# Side-chain swaps in a minibinder against an Imm50 family immunity protein

The target is an Imm50 family immunity protein from Photobacterium damselae.

Target sequence: MNWTKYLLDSNKIKAIFGDKIPSIEAIDLHEVLLNRDGPKVTFRFDLSDYPDNPPKKWQAAGFNCVQVQLVALSVHDLQINGFSIKYKCGMSISSDEKQILSVKIDKNDLKIYLKAEHLFIDSISAYVNSN

Starting binder sequence: GRKRVYRVQILDKIGNKYWVFVSILDDDDFFSEVFTVDSGKPEPVKFSFDDDEYELKATDDGVKFSVDGNSLDVSLKDKTGTLEIIDN

All structures and binding outcomes here are computed predictions, not laboratory measurements.

## The binder's strands facing target Leu8 and His118

The first mutant changes binder Leu11 to Tyr, Lys17 to Ala and Ser23 to Ala. Leu11 lies against target Leu8, Leu73 and His118, with a backbone hydrogen bond to His118. Lys17 forms a salt bridge with target Asp37, and Ser23 has no stable contact. This form is predicted to perform far worse than the running best, here the starting design. No reliable binding arrangement emerges; crowding by tyrosine or loss of the salt bridge could be responsible. Swaps carry forward only when a mutant improves on the running best, so these are dropped.

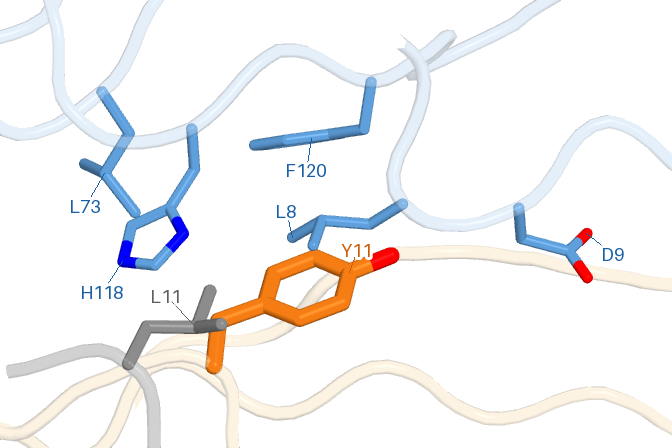
Leu11 to Tyr near target Leu8, Leu73 and His118, with the old side chain gray, the new one orange and target residues blue. Dashes in these pictures mark polar contacts in a single prediction; the text goes by what most predictions agree on, which may be fewer bonds.

The next mutant combines Ile14 to Thr, Phe21 to His and Leu25 to Glu. Ile14 rests on target Gly38, Phe21 covers target Leu8 and Asp9, and Leu25 grazes target Asn11. Predicted binding comes out about equal to the running best, which stays. His21 keeps the Leu8 contact and hydrogen-bonds to Asp9, Glu25 hydrogen-bonds to Asn11, and Thr14 only brushes Gly38. Binder Glu33 gains a salt bridge with target Lys12. New polar contacts may offset reduced packing.

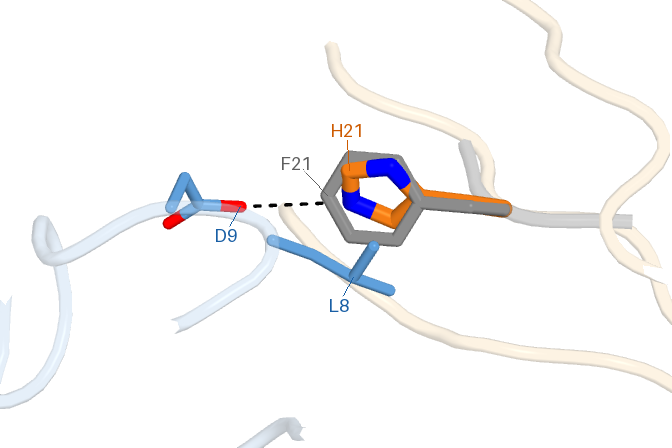
Phe21 to His beside target Leu8 and Asp9.

Gln9 to Lys, Phe21 to Met and Asp78 to Lys replace a light contact with target His118, the ring over target Leu8 and Asp9, and a loop residue without a steady partner. The modelled complex forms far less readily, with no dependable placement. Flexible methionine may substitute poorly for a flat ring, though the added positive charge could also matter.

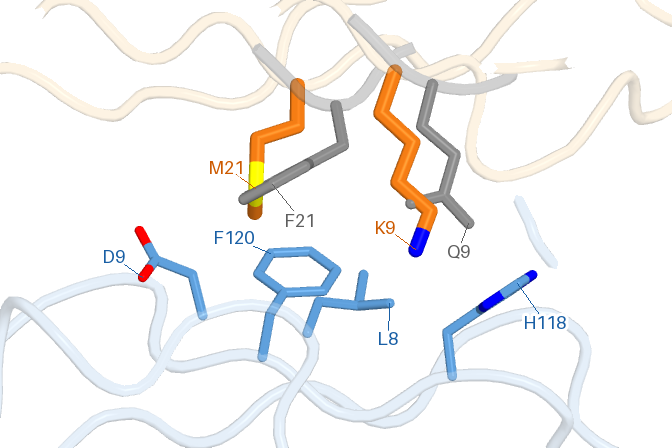
Phe21 to Met and Gln9 to Lys near target Leu8, Asp9 and His118.

Arg7 to Asn, Leu11 to Ile and Ile14 to Leu all alter the binder's first strand. Arg7 hydrogen-bonds to the backbone of target Leu8, which Leu11 also touches, and Ile14 meets target Gly38. This form performs far worse in the prediction and finds no clear docking position. Asparagine may be too short for the bond, and the exchanged isomers may fit poorly despite remaining hydrophobic.

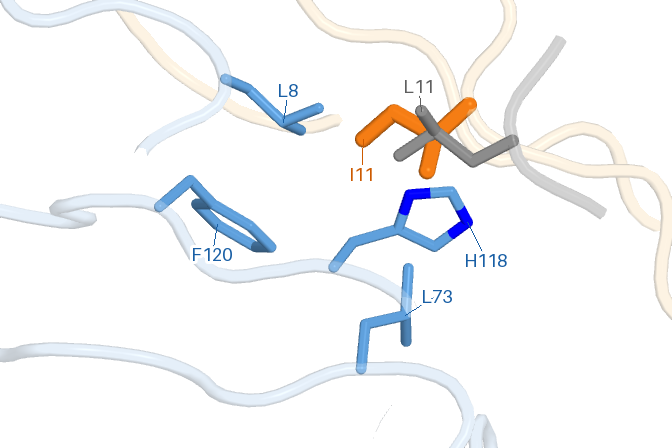
Leu11 to Ile among target Leu8, Leu73, His118 and Phe120.

## The third strand and neighbouring contacts

Leu11 to Met comes with Phe30 to Leu and Val34 to Met. On the binder's third strand, Phe30 spans target Asn11, Lys12 and Ala15, and Val34 meets target Phe120. Computed binding is far weaker than for the running best. Met34 still reaches Phe120, but Met11 loses target Leu73 and the backbone bond to target His118, and Leu30 retains only Asn11. Thinner packing at both sites is the likely cost.

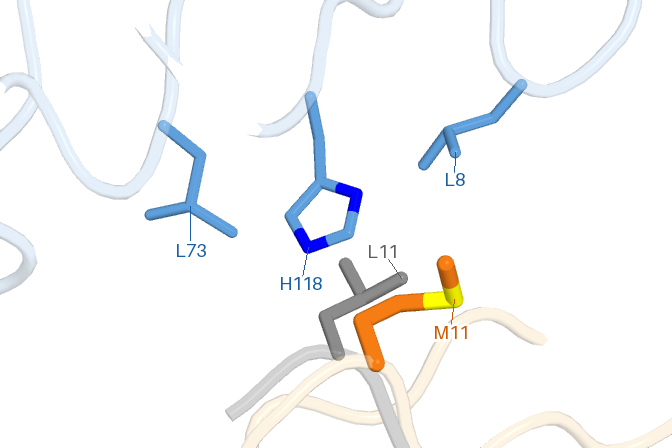
Leu11 to Met with target Leu8, Leu73 and His118.

Another mutant carries Trp19 to Asn, Phe30 to Tyr and Val34 to Tyr. Trp19 covers target Asp37, Gly38 and Leu73, while the others meet the target's Asn11 helix and Phe120. The complex is predicted to form far less readily, and its geometry is uncertain. Asparagine probably cannot replace the broad tryptophan surface, although either tyrosine may contribute.

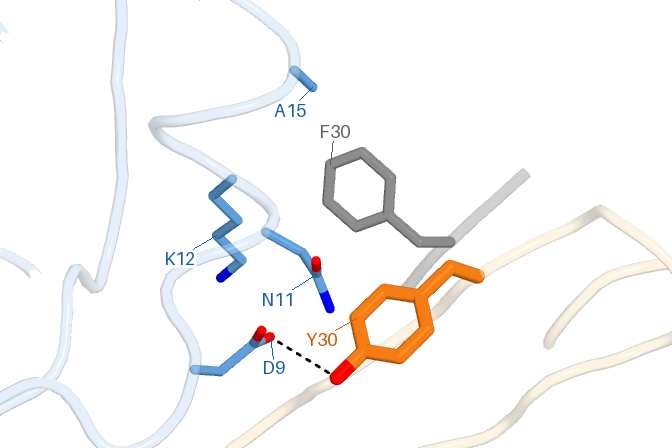
Phe30 to Tyr near target Asp9, Asn11, Lys12 and Ala15.

Gln9 to His, Leu25 to Asn and Phe30 to Pro alter glancing contacts with target His118 and Asn11, and the ring on the target helix. This form is expected to perform worse than the running best. His9 and Asn25 have no lasting contacts, and Pro30 touches only Asn11. Proline offers less surface and, lacking a backbone NH, may disturb the strand.

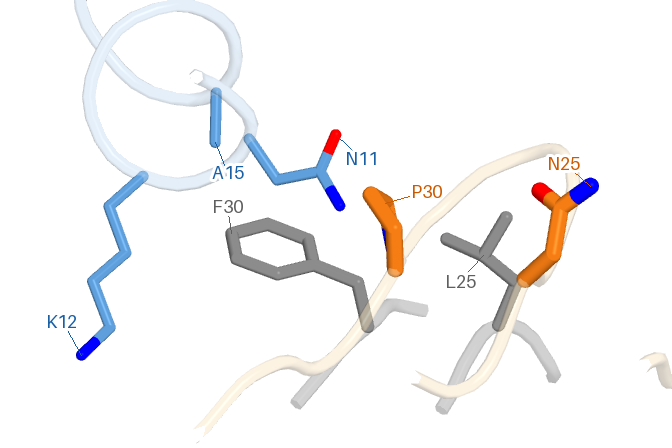
Phe30 to Pro and Leu25 to Asn beside target Asn11, Lys12 and Ala15.

Leu11 to Lys, Ile14 to Val and Leu25 to Gly change residues touching the target's Leu8–Leu73 patch, Gly38 and Asn11, respectively. Predicted binding comes out far weaker, with no settled arrangement. Burying a charge against leucines is plausibly costly, and glycine may loosen the binder's sheet.

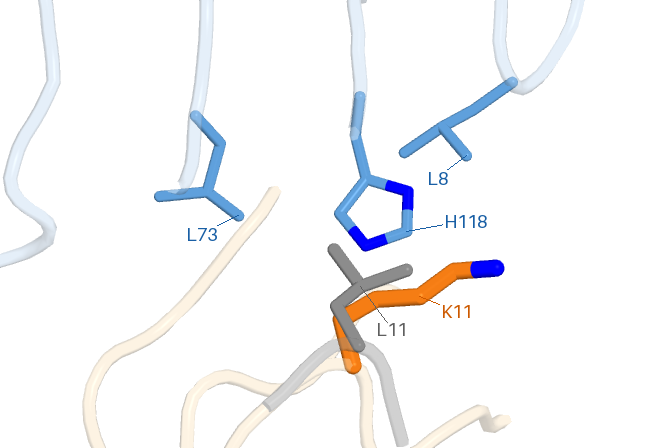
Leu11 to Lys facing target Leu8, Leu73 and His118.

Arg7 to His, Leu25 to Tyr and Phe30 to Met affect the hydrogen bond to target Leu8 and the contacts with the target helix. The modelled complex forms less readily. Neither His7 nor Tyr25 holds a contact, and Met30 reaches only target Asn11. These losses appear to outweigh a gained salt bridge from binder Glu33 to target Lys12.

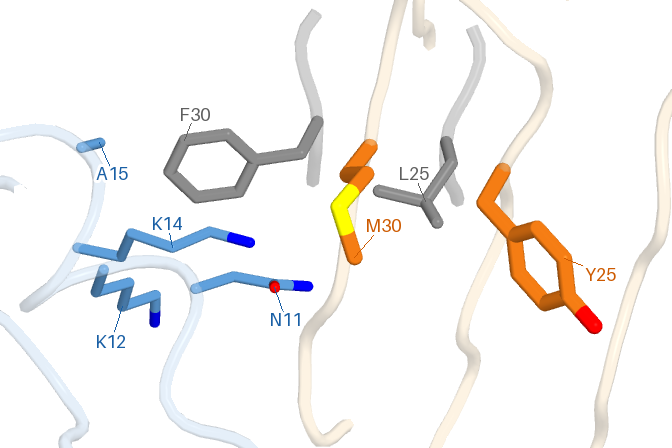
Phe30 to Met and Leu25 to Tyr near target Asn11, Lys12, Lys14 and Ala15.

## Contacts around target Asp9, Asp37 and Leu73

Leu11 to Ser, at the target's leucine patch, is joined by Asp12 to Leu and Ser32 to Asp. Asp12 hydrogen-bonds to target Ser74, while Ser32 bonds to target Asp9 and, through its backbone, target Lys12. This form is predicted to perform far worse and cannot be placed reliably. Ser11 probably underfills the patch, and Asp32 may repel Asp9.

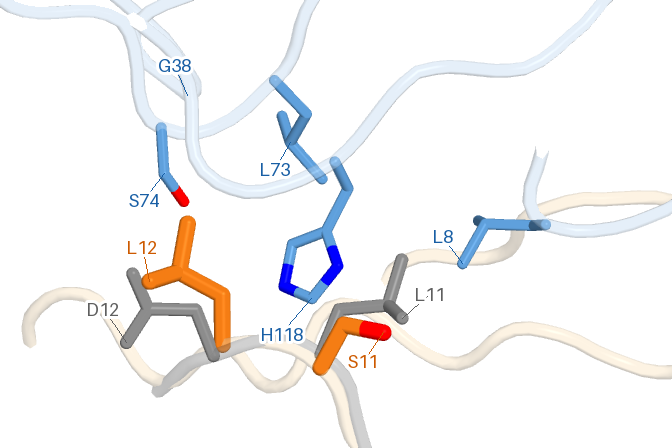
Leu11 to Ser and Asp12 to Leu, overlaid on the earlier design's pose, near target Leu8, Leu73, Ser74 and His118.

Trp19 to Tyr, Phe21 to Met and Val34 to Phe resize side chains lying against target Leu73, Leu8 and Phe120, respectively. Computed binding is far weaker than for the running best. Without a trustworthy structure the cause is unclear, but shape seems to matter beyond hydrophobicity alone.

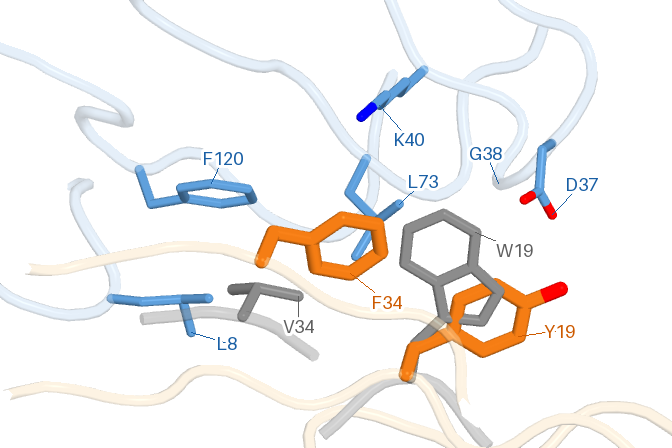
Trp19 to Tyr and Val34 to Phe near target Asp37, Gly38, Leu73 and Phe120.

Arg7 to Leu, Leu11 to Ala and Leu25 to Phe replace two partners of target Leu8 and a faint contact with target Asn11. The complex is expected to form far less readily, and no definite orientation appears. A leucine side chain cannot supply arginine's hydrogen bond, and alanine is probably too small to span the patch.

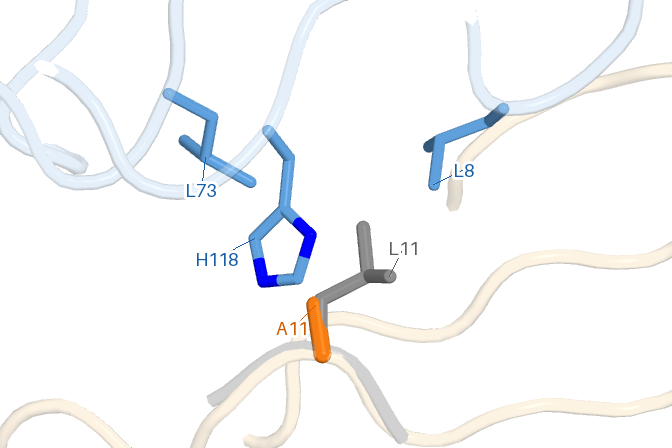
Leu11 to Ala, overlaid on the earlier design's pose, with target Leu8, Leu73 and His118.

Lys17 to Leu, Phe21 to Tyr and Phe30 to Tyr alter the salt bridge with target Asp37 and the rings on target Leu8 and the helix. This form performs worse in the prediction. Leu17 rests against Asp37, both tyrosines hydrogen-bond to target Asp9, and Tyr30 also bonds to target Asn11. However, Tyr21 leaves Leu8, and Tyr30 leaves target Lys12 and Ala15. The new bonds apparently do not repay the lost packing and charge pairing, even with binder Glu33 now bridging to Lys12.

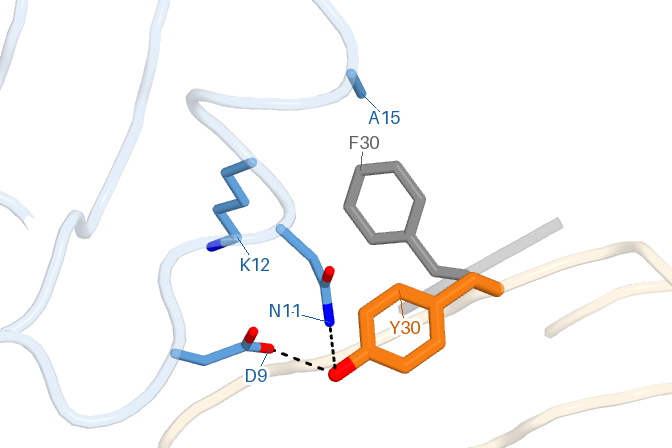
Phe30 to Tyr with target Asp9, Asn11, Lys12 and Ala15.

Ile14 to Trp, Phe21 to Leu and Phe30 to Leu enlarge the residue on target Gly38 and shrink those on target Leu8 and the helix. Predicted binding comes out far weaker. Trp14 covers target Asp37 and Gly38, but Leu21 merely skims Leu8 and Leu30 keeps only target Asn11. Unchanged binder Leu11 loses target Leu73 and its bond to target His118, suggesting that the binder shifts.

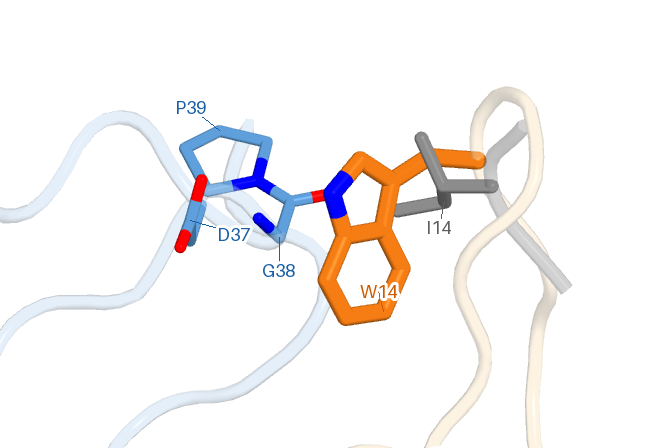
Ile14 to Trp beside target Asp37, Gly38 and Pro39.

## Target Ser74 and the binder's wider sheet

Val5 to Thr, Asp12 to Thr and Ser23 to Leu come together. Of the old residues, only Asp12 has a steady contact, bonding to target Ser74 close to the like charge of target Glu117. The modelled complex forms more readily, and this mutant becomes the running best. Thr5 makes no steady contact, Thr12 grazes Ser74, and Leu23 brushes target Asp9 and Asn11. Relief of charge repulsion is a plausible reason, though no swap is isolated. The salt bridge from binder Glu33 to target Lys12 appears too, but it also occurs in poorer mutants.

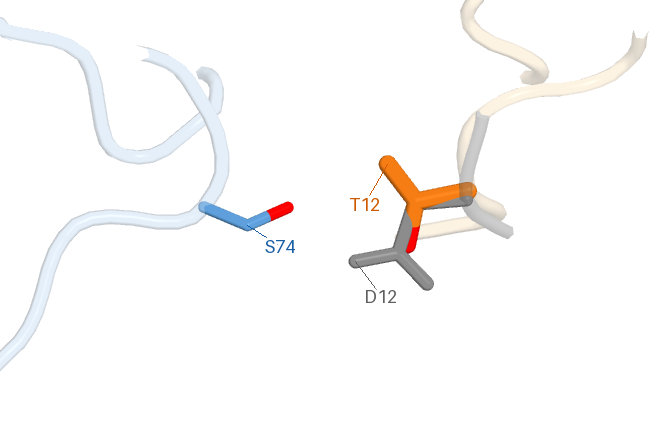
Asp12 to Thr beside target Ser74.

On this background, Leu11 to Phe, Phe30 to Gly and Val34 to Thr alter contacts with the target's leucine patch, helix and Phe120. This form is predicted to perform far worse, with no reliable docking position. Phenylalanine may crowd the patch, while glycine leaves no side chain to cover the helix.

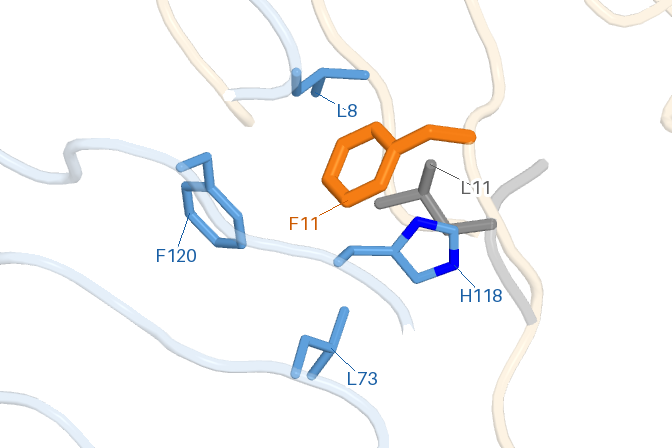
Leu11 to Phe among target Leu8, Leu73, His118 and Phe120.

Thr12 to Arg, Ile14 to Thr and Asp27 to Glu change two residues lightly touching target Ser74 and Gly38, respectively, and a loop residue without a stable partner. Computed binding comes out stronger, so all three swaps enter the running best. Arg12 lies against both target residues, hydrogen-bonding to Ser74 and the Gly38 backbone. Thr14 skims target Asp37 and Gly38, and Glu27 stays unengaged. Arginine's reach and multiple donors offer a likely explanation, although the other swaps may contribute.

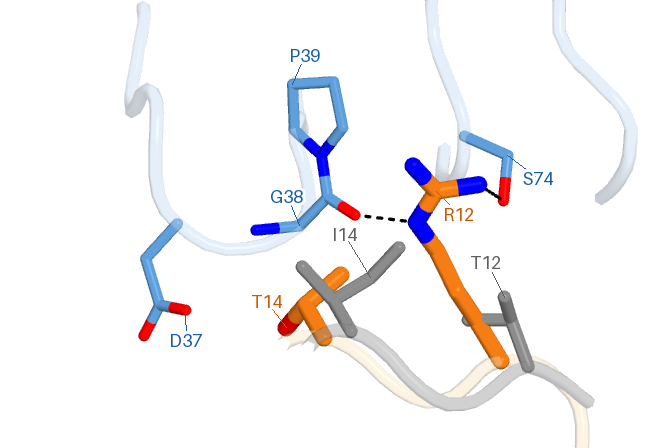
Thr12 to Arg and Ile14 to Thr near target Asp37, Gly38, Pro39 and Ser74.

Gln9 to Asn, Leu11 to Val and Ser32 to Glu replace two residues touching target His118 and a hydrogen-bond partner of target Asp9. The complex is predicted to form far less readily. Asn9 loses contact, and Val11 holds His118 but neither target leucine. Glu32 presses its negative charge against Asp9. Lost packing and repulsion probably outweigh a new salt bridge from binder Arg7 to that aspartate.

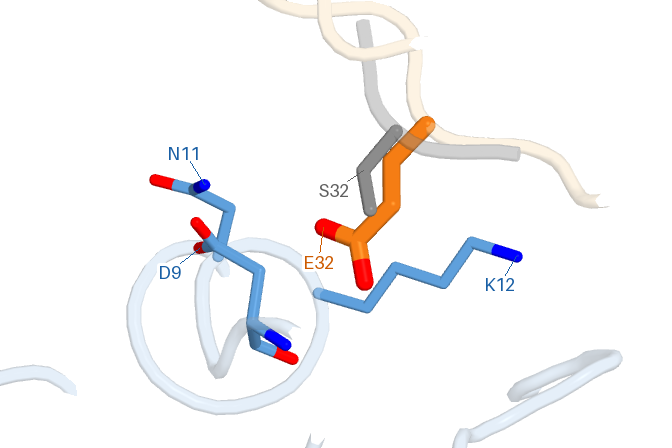
Ser32 to Glu beside target Asp9, Asn11 and Lys12.

Thr14 to Val, Phe21 to Tyr and Phe30 to Met alter light contacts with target Asp37 and Gly38, and the rings on target Leu8 and the helix. This form is expected to perform worse than the running best. Val14 grazes Gly38, and Tyr21 keeps its packing while bonding to target Asp9. Met30 gains a backbone bond to target Asn11 but gives up target Lys12 and Ala15. Binder Leu11 loses its bond to target His118, and binder Trp19 its contact with target Lys40, so the binder may sit less snugly overall.

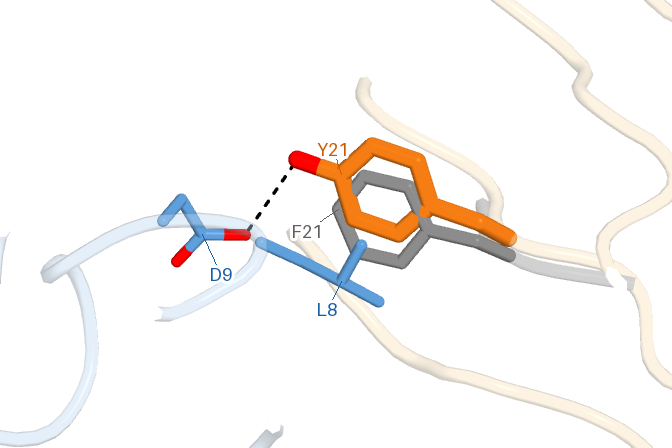
Phe21 to Tyr with target Leu8 and Asp9.

## The whole interface

The best design carries Val5 to Thr, Asp12 to Arg, Ile14 to Thr, Ser23 to Leu and Asp27 to Glu. It is predicted to bind far better than the starting design, with a confidently modelled interface.

Final binder sequence: GRKRTYRVQILRKTGNKYWVFVLILDEDDFFSEVFTVDSGKPEPVKFSFDDDEYELKATDDGVKFSVDGNSLDVSLKDKTGTLEIIDN

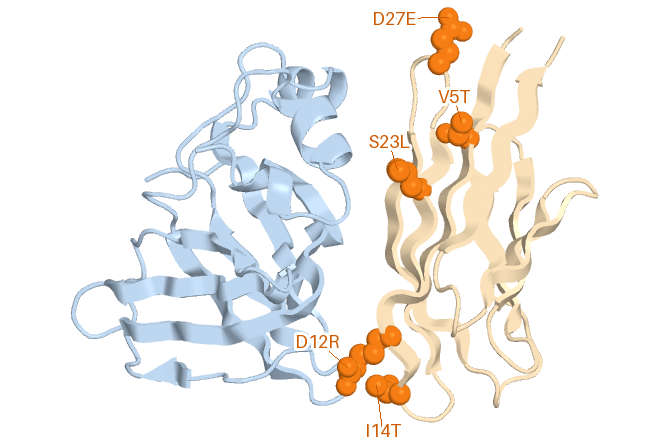
The final complex, with the target pale blue, the binder pale orange and side chains that differ from the start as orange spheres.

Because swaps come in groups, preferences at single positions are inferences. The predictions favor a closely fitted hydrophobic face: binder Leu11 on target Leu8, Leu73 and His118, Trp19 across target Asp37, Gly38, Lys40 and Leu73, Phe30 along the target helix, and Val34 on target Phe120. Every mutant replacing one of these fares worse. Binder position 21 appears to suit a flat ring over target Leu8, with phenylalanine retained and histidine tolerated in one combination.

Around this face, the predictions favor long, positive side chains: Arg7 reaching the target Leu8 backbone, Arg12 linking target Gly38 and Ser74, and Lys17 pairing with target Asp37. Small, neutral Ser32 suits target Asp9, and Glu33 pairs with target Lys12. They disfavor acidic residues at binder positions 12 and 32, changes of size or branching at position 11, and trading broad aromatic packing on the target helix for extra hydrogen bonds.